Student: How does the starting design sit on its target, the transcriptional regulator MraZ from Eubacteriales?

Target: MLGGEYRHTLDPKNRIFTPAKLRDELGSTFCVAKSLRDKCLKVFSLAGWEAYLAPLREQNRKLQDQVFRILNSTSAQVTPDAQGRILLTQELVDYAEIEKNAVVVGCGDYAEIWSEENYEKMKSETDMADILRQLEELGL

Starting minibinder: SENVSREEALELGEEIARVVRRRLRTARGPELRRVRVRAAIGNLLMRLANMAEEPSILRRIYRVQERLLQKLIEEAQ

Predicted starting complex, target first:
Amino acid sequence: MLGGEYRHTLDPKNRIFTPAKLRDELGSTFCVAKSLRDKCLKVFSLAGWEAYLAPLREQNRKLQDQVFRILNSTSAQVTPDAQGRILLTQELVDYAEIEKNAVVVGCGDYAEIWSEENYEKMKSETDMADILRQLEELGL
Amino acid sequence: SENVSREEALELGEEIARVVRRRLRTARGPELRRVRVRAAIGNLLMRLANMAEEPSILRRIYRVQERLLQKLIEEAQ
Repeated sequence: MLGGEYRHTLDPKNRIFTPAKLRDELGSTFCVAKSLRDKCLKVFSLAGWEAYLAPLREQNRKLQDQVFRILNSTSAQVTPDAQGRILLTQELVDYAEIEKNAVVVGCGDYAEIWSEENYEKMKSETDMADILRQLEELGL
Repeated sequence: SENVSREEALELGEEIARVVRRRLRTARGPELRRVRVRAAIGNLLMRLANMAEEPSILRRIYRVQERLLQKLIEEAQ
């Protein structure tokens, strides 16, 4: 999965361009889901989605069933059109608070789709030097 | 100079992701849990590389990425 920031707009029909380089890694059909931690969407290849769910399969069965129902009900499989656009459900758009301007970000194993406002807020609140210091203290 | 471009950091991040993906297919038990933590750190470093504007921060990201990759390789042997 390639990194990078790509700035696009959500059109009136809730479609957004996906960068061609990311589509090469994601495949012809891929998954868009609500992020559990951030007001953004995560974008996974189908194999990446299965890997994302794998740790939950190791939890007790009651928790697994509840969480899988929520995650599956809050995700959608998408196939880009001939122009490379994907259609987002209104539920996904509302969750990520995307009105028009969006940022698509490659994060290695997956990509993210953010509203521009929420992305800039997340960036302004990130203390990169402190994060790096903590990683370096762990021997990295 | 010792400066690292954003592109170089992103390319190393992609290599880490490829190694992690390979390891996730074969790792089991405690090894699998360790590989998942390494994956999360790799993804975080990619996010930081996208955001970083200062050369000193990019160099630190790259150095941490190099050590992360080294640990992934050593732990597979």

Tutor: All structures and outcomes here are model predictions, untested by experiment. Binder helices 2 and 3 cover the target's hydrophobic M128, I131, L132, L135 and L140. Helix 2 also reaches target D38, E112 and V105 to Y110, while helix 1 touches target M1 and G108.

Student: The first round tries N50H and V64I. Binder N50, in helix 2, hydrogen-bonds to the backbone of target G4 and G106; V64, in helix 3, touches target L135 and L140. Is affinity expected to increase?

Tutor: No, a decrease is expected, so the start remains the baseline. H50 keeps those bonds and both side chains add contacts, but binder R67 loses its hydrogen bond to target G139. Either larger residue may fit less comfortably.

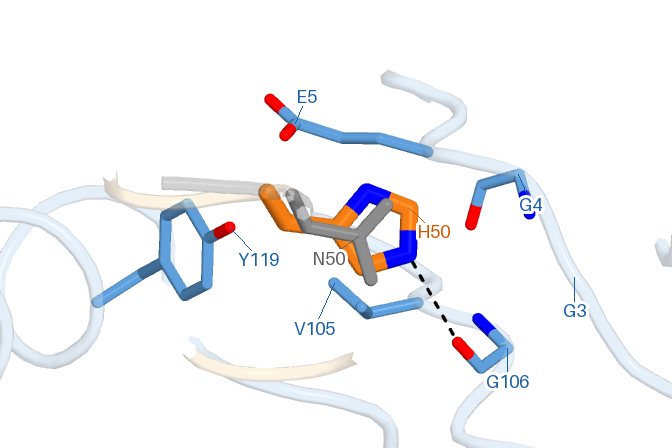
N50H beside target G4, E5, V105 and G106, with the old side chain gray, the new orange and target residues blue. Only one of the repeated predictions is pictured each time, with dashes for its possible hydrogen bonds; the text follows the consensus of the predictions, so the two can differ.

Student: Binder A40, in helix 2, has no lasting target contact. Is A40R likely to gain or lose affinity?

Tutor: Likely to gain, and it becomes the baseline. R40 finds no stable partner either, and binder R67 shifts its backbone bond from target G139 to L140. The contacts leave the gain unexplained.

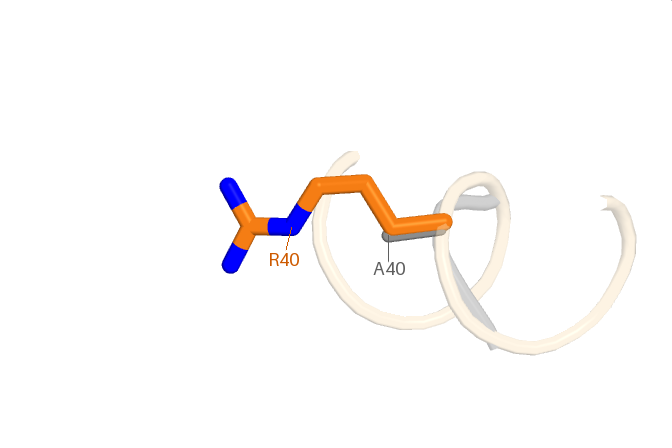
A40R, with no target residue near enough to draw.

Student: Binder I16, in helix 1, lacks regular target contact; L48, in helix 2, meets target M128, I131 and L132. Do I16V and L48F improve the binder?

Tutor: It appears not; predicted binding is similar, and neither is kept. F48 retains those neighbours and adds target T126, suggesting room for a larger hydrophobic group.

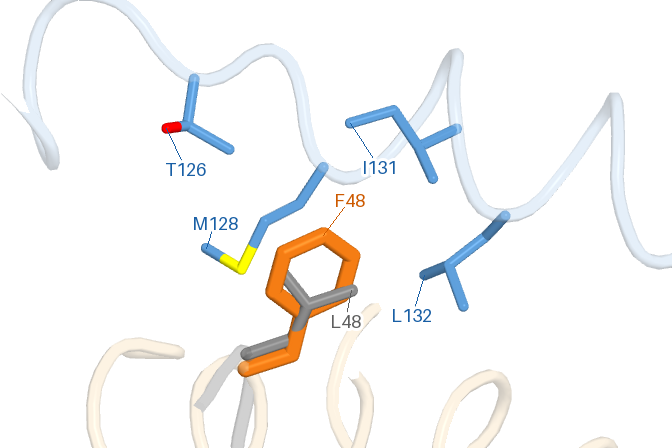
L48F among target T126, M128, I131 and L132.

Student: Binder R36, in helix 2, rests on target P55, and I61, in helix 3, on target L132. Might R36V with I61F bind more poorly?

Tutor: No, it should bind better, and both carry forward. Each keeps its partner, while in helix 1, R21 gains target A47 and a salt bridge to D109, and binder L24 reaches target A51. Helix 1 may settle closer, though neither substitution can take sole credit.

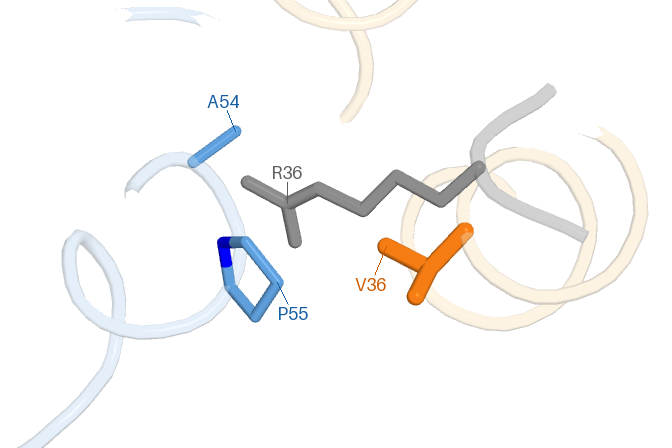
R36V near target A54 and P55.

Student: Binder R21 touches target M1, A47 and D109; N43, in helix 2, now hydrogen-bonds to target C107's backbone. Are R21Y and N43I expected to raise affinity?

Tutor: No, a large decrease is expected, and both are dropped. Y21 bonds to target A47's backbone, but the salt bridge goes, and I43 touches only target Y110. Losing either polar link could be costly.

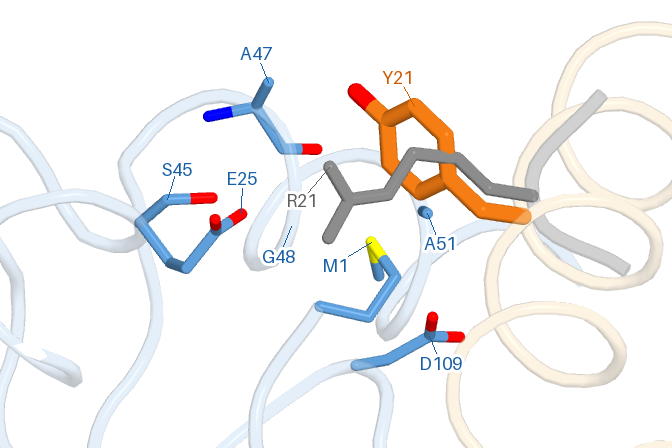
R21Y near target M1, A47, A51 and D109.

Student: In helix 2, L32 lies against target A54 and E58, and binder L48 against target M128 and I131. Would L32V with L48D gain or lose affinity?

Tutor: It is predicted to lose heavily, so the baseline stands. V32 loses contact, D48 only grazes its neighbours, and binder R21's salt bridge disappears. A carboxylate probably suits this hydrophobic patch badly, though shortening L32 may contribute.

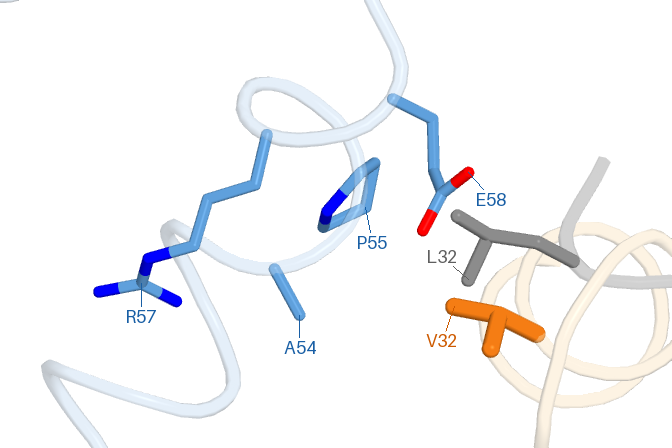
L32V near target A54, P55, R57 and E58.

Student: Binder R38, in helix 2, just brushes target L140. Is R38K an improvement?

Tutor: Apparently not; modelled binding holds, and R38 stays. K38 has no persistent contact, suggesting a peripheral position.

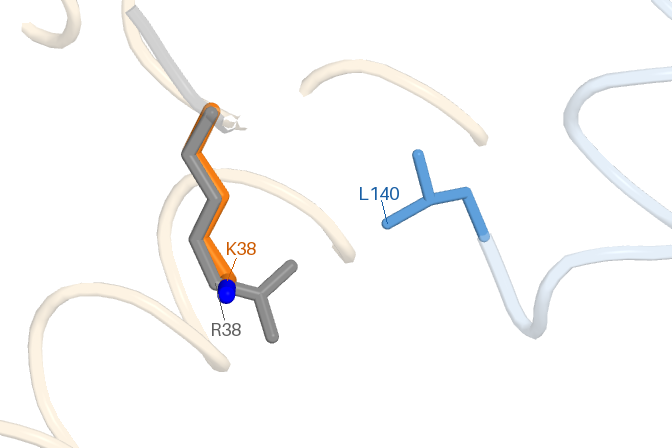
R38K near target L140.

Student: Binder V20, in helix 1, skims target D109; M51, in helix 2, nestles against target M122, K123 and T126. Might V20I with M51D bind more poorly?

Tutor: Yes, much poorer binding is expected, and neither is kept. I20 still skims target D109. D51 forms a salt bridge with target K123 but loses M122 and T126 and approaches E5. Lost packing and charge repulsion plausibly outweigh that bridge.

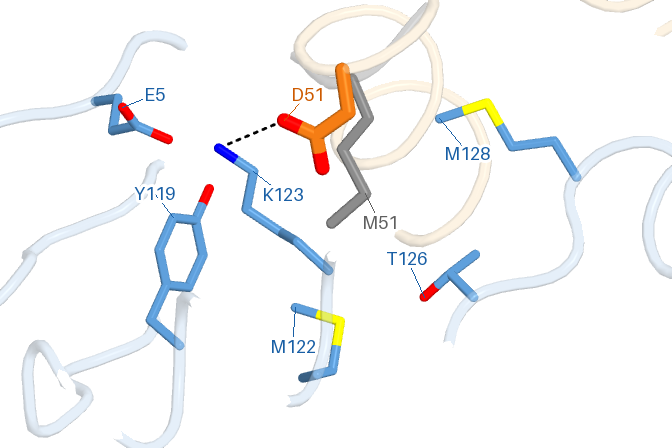
M51D among target E5, M122, K123 and T126.

Student: Binder L45, in helix 2, now grazes target L135, and F61 touches target L132. Should L45M with the reversion F61I increase affinity?

Tutor: Yes, an increase is expected, giving a new baseline. M45 reaches target L132 and L135, and I61 keeps its partner. Binder M51 regains target M128, and binder I57 regains target L132. Flexible methionine may fill the patch better, but the reversion could matter too.

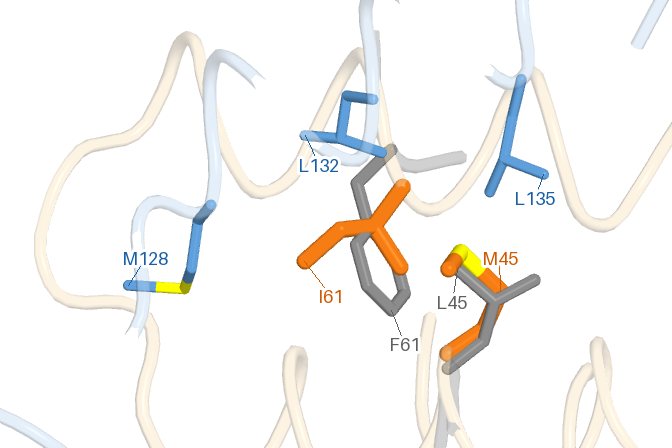
L45M and F61I beside target M128, L132 and L135.

Student: Binder R25, in helix 1, scarcely reaches target R57. Is R25K likely to gain or lose affinity?

Tutor: Likely neither, so R25 remains. Lysine preserves the charge and the glancing contact, which probably explains it.

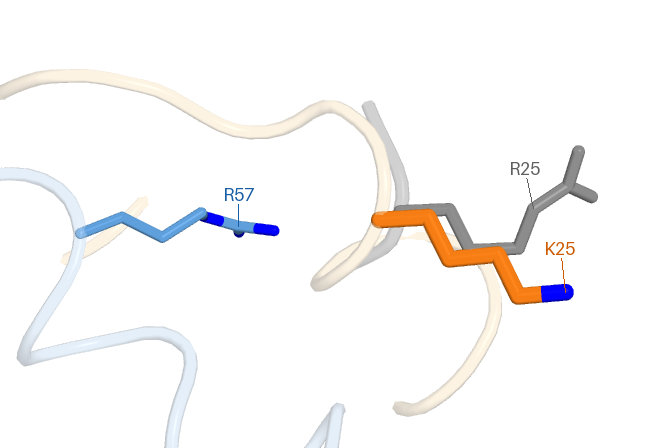
R25K near target R57.

Student: Binder L68, in helix 3, now only brushes target L140. Does L68I improve things?

Tutor: It appears not; predicted affinity holds, as does the baseline. I68 makes the same marginal contact, so side-chain shape seems to matter little.

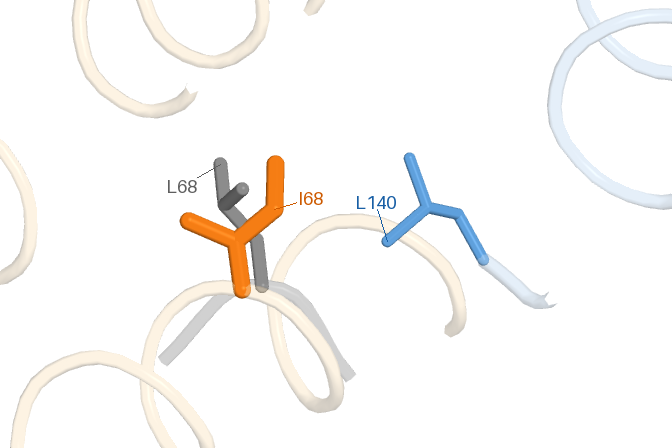
L68I near target L140.

Student: In the binder's loops, R28 touches target E58 and the like-charged R57, while A52 touches target M128. Might R28H with A52L weaken binding?

Tutor: Yes, far weaker binding is expected, and both are discarded. H28 hardly reaches target E58. L52 keeps target M128, but binder M51 and I57 lose contacts. Arginine's reach may matter, or leucine may crowd its neighbours.

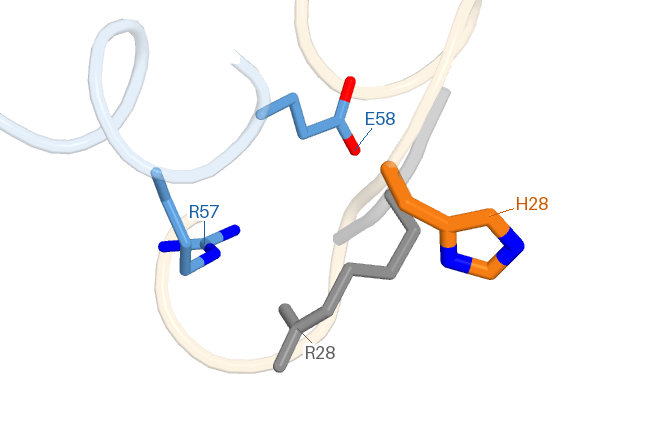
R28H near target R57 and E58.

Student: Binder R40 now leans on target Y52, and N43 still bonds to target C107. Are R40A and N43Q expected to increase affinity?

Tutor: No, a decrease is expected, so neither stays. A40 loses contact, and Q43 touches target Y110 without the backbone bond. Glutamine may be too long, but undoing the favourable A40R could suffice.

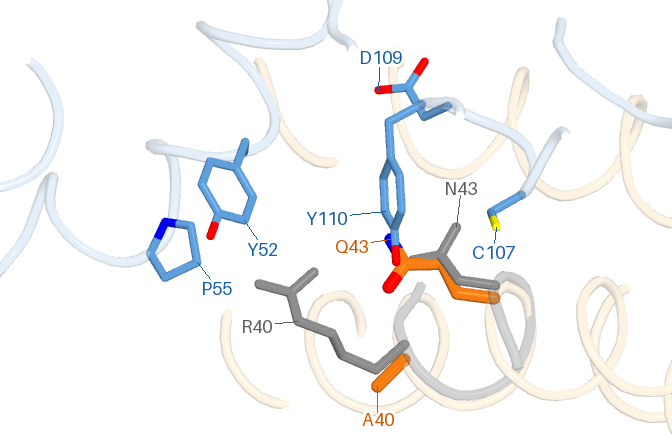
N43Q and R40A near target Y52, C107, D109 and Y110.

Student: The backbone of binder loop residue A27 hydrogen-bonds to target R57. Would A27G gain or lose affinity?

Tutor: Neither is predicted, and A27 stays. Glycine makes the same bond, so the methyl group looks dispensable.

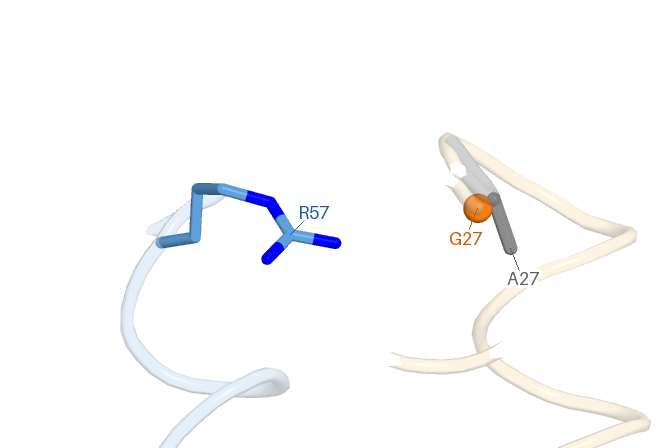
A27G beside target R57.

Student: Binder M46, in helix 2, lies over target C107 and G108. Is the binder improved by M46Y?

Tutor: It appears not; predicted binding worsens sharply, so M46 stays. Y46 adds target G106 and a backbone bond to G3, but binder A17, R18 and R21 all lose target M1. The ring may displace the target's N-terminus.

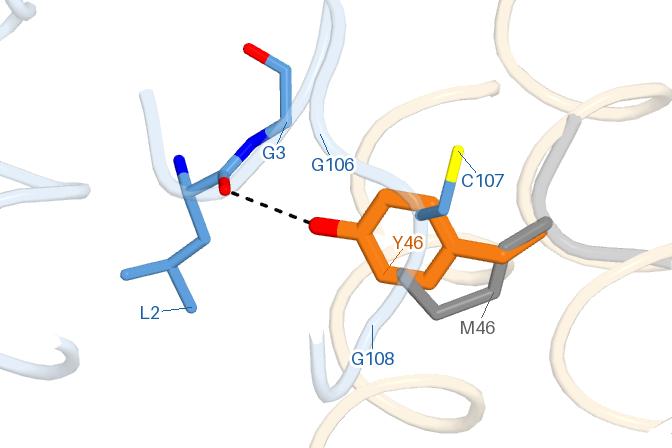
M46Y near target G3, G106, C107 and G108.

Student: Binder L32 meets target A54 and E58; K71, in helix 3, meets target L140. Might L32I with K71R bind more poorly?

Tutor: No, similar binding is expected, and the baseline is unchanged. I32 trades target A54 for P55, and R71 adds a bond to target G139's backbone. Both substitutions conserve the chemistry, perhaps explaining the tolerance.

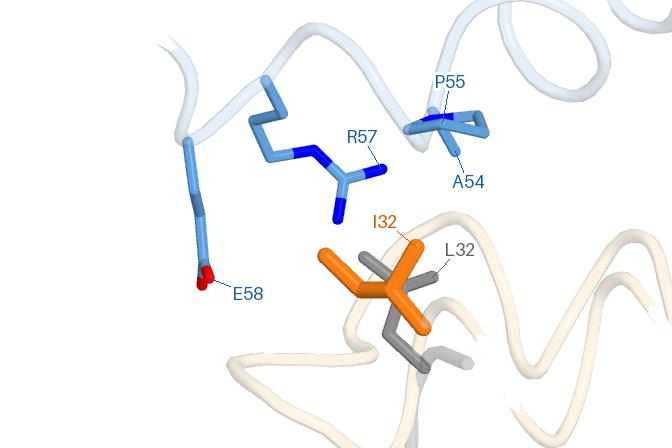
L32I near target A54, P55, R57 and E58.

Student: Binder L32 has those same partners, while R47, in helix 2, forms salt bridges with target D38 and E112. Are L32A and R47K expected to raise affinity?

Tutor: No, a large decrease is expected, and neither is adopted. A32 loses contact, and K47 keeps the bridge to target E112 but not D38. Lysine probably cannot span both acids as arginine does, though the shorter A32 may also hurt.

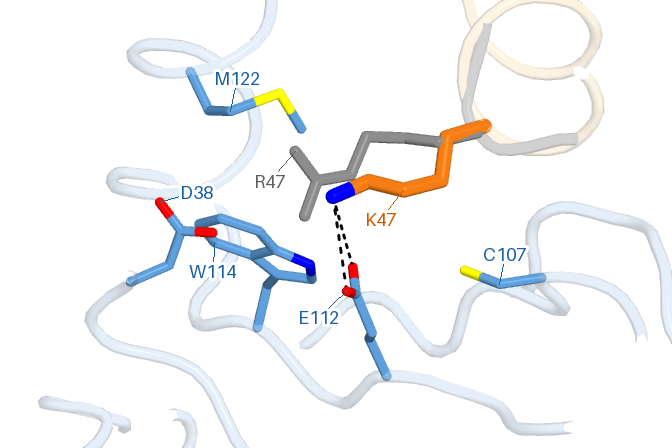
R47K among target D38, C107, E112 and M122.

Student: Which design comes out best overall?

Tutor: The one carrying R36V, A40R and L45M, predicted to bind far better than the start, with a confidently modelled interface: SENVSREEALELGEEIARVVRRRLRTARGPELRRVVVRARIGNLMMRLANMAEEPSILRRIYRVQERLLQKLIEEAQ

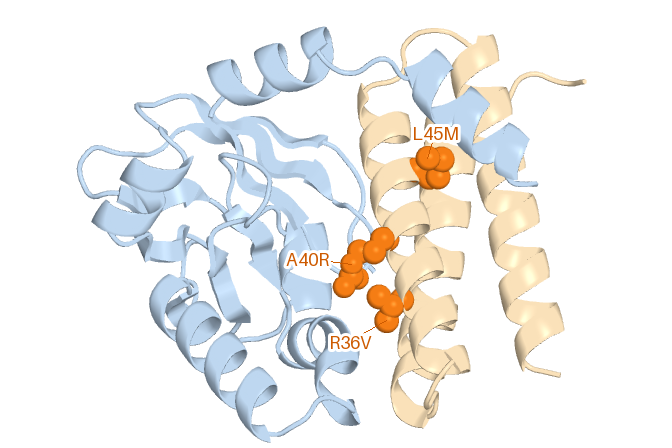
The final complex, with the target pale blue, the binder pale orange and side chains differing from the start as orange spheres.

Student: What does this target want from a binder?

Tutor: The predictions favor hydrophobic side chains at binder positions 41, 45, 48, 51, 57, 61 and 64, covering the target's nonpolar residues from M122 to L140. They favor binder R21 facing target D109, binder R47 between target D38 and E112, and asparagines at 43 and 50 for bonds to the target's backbone. They also favor binder R40 over alanine, M46 over tyrosine, and leucine or isoleucine at 32.

They disfavor designs with aspartate at binder position 48 or 51, a shorter residue at 32, or R28H with A52L. Most of these preferences come from paired substitutions and remain inferences; those at 40 and 46 are seen in isolation.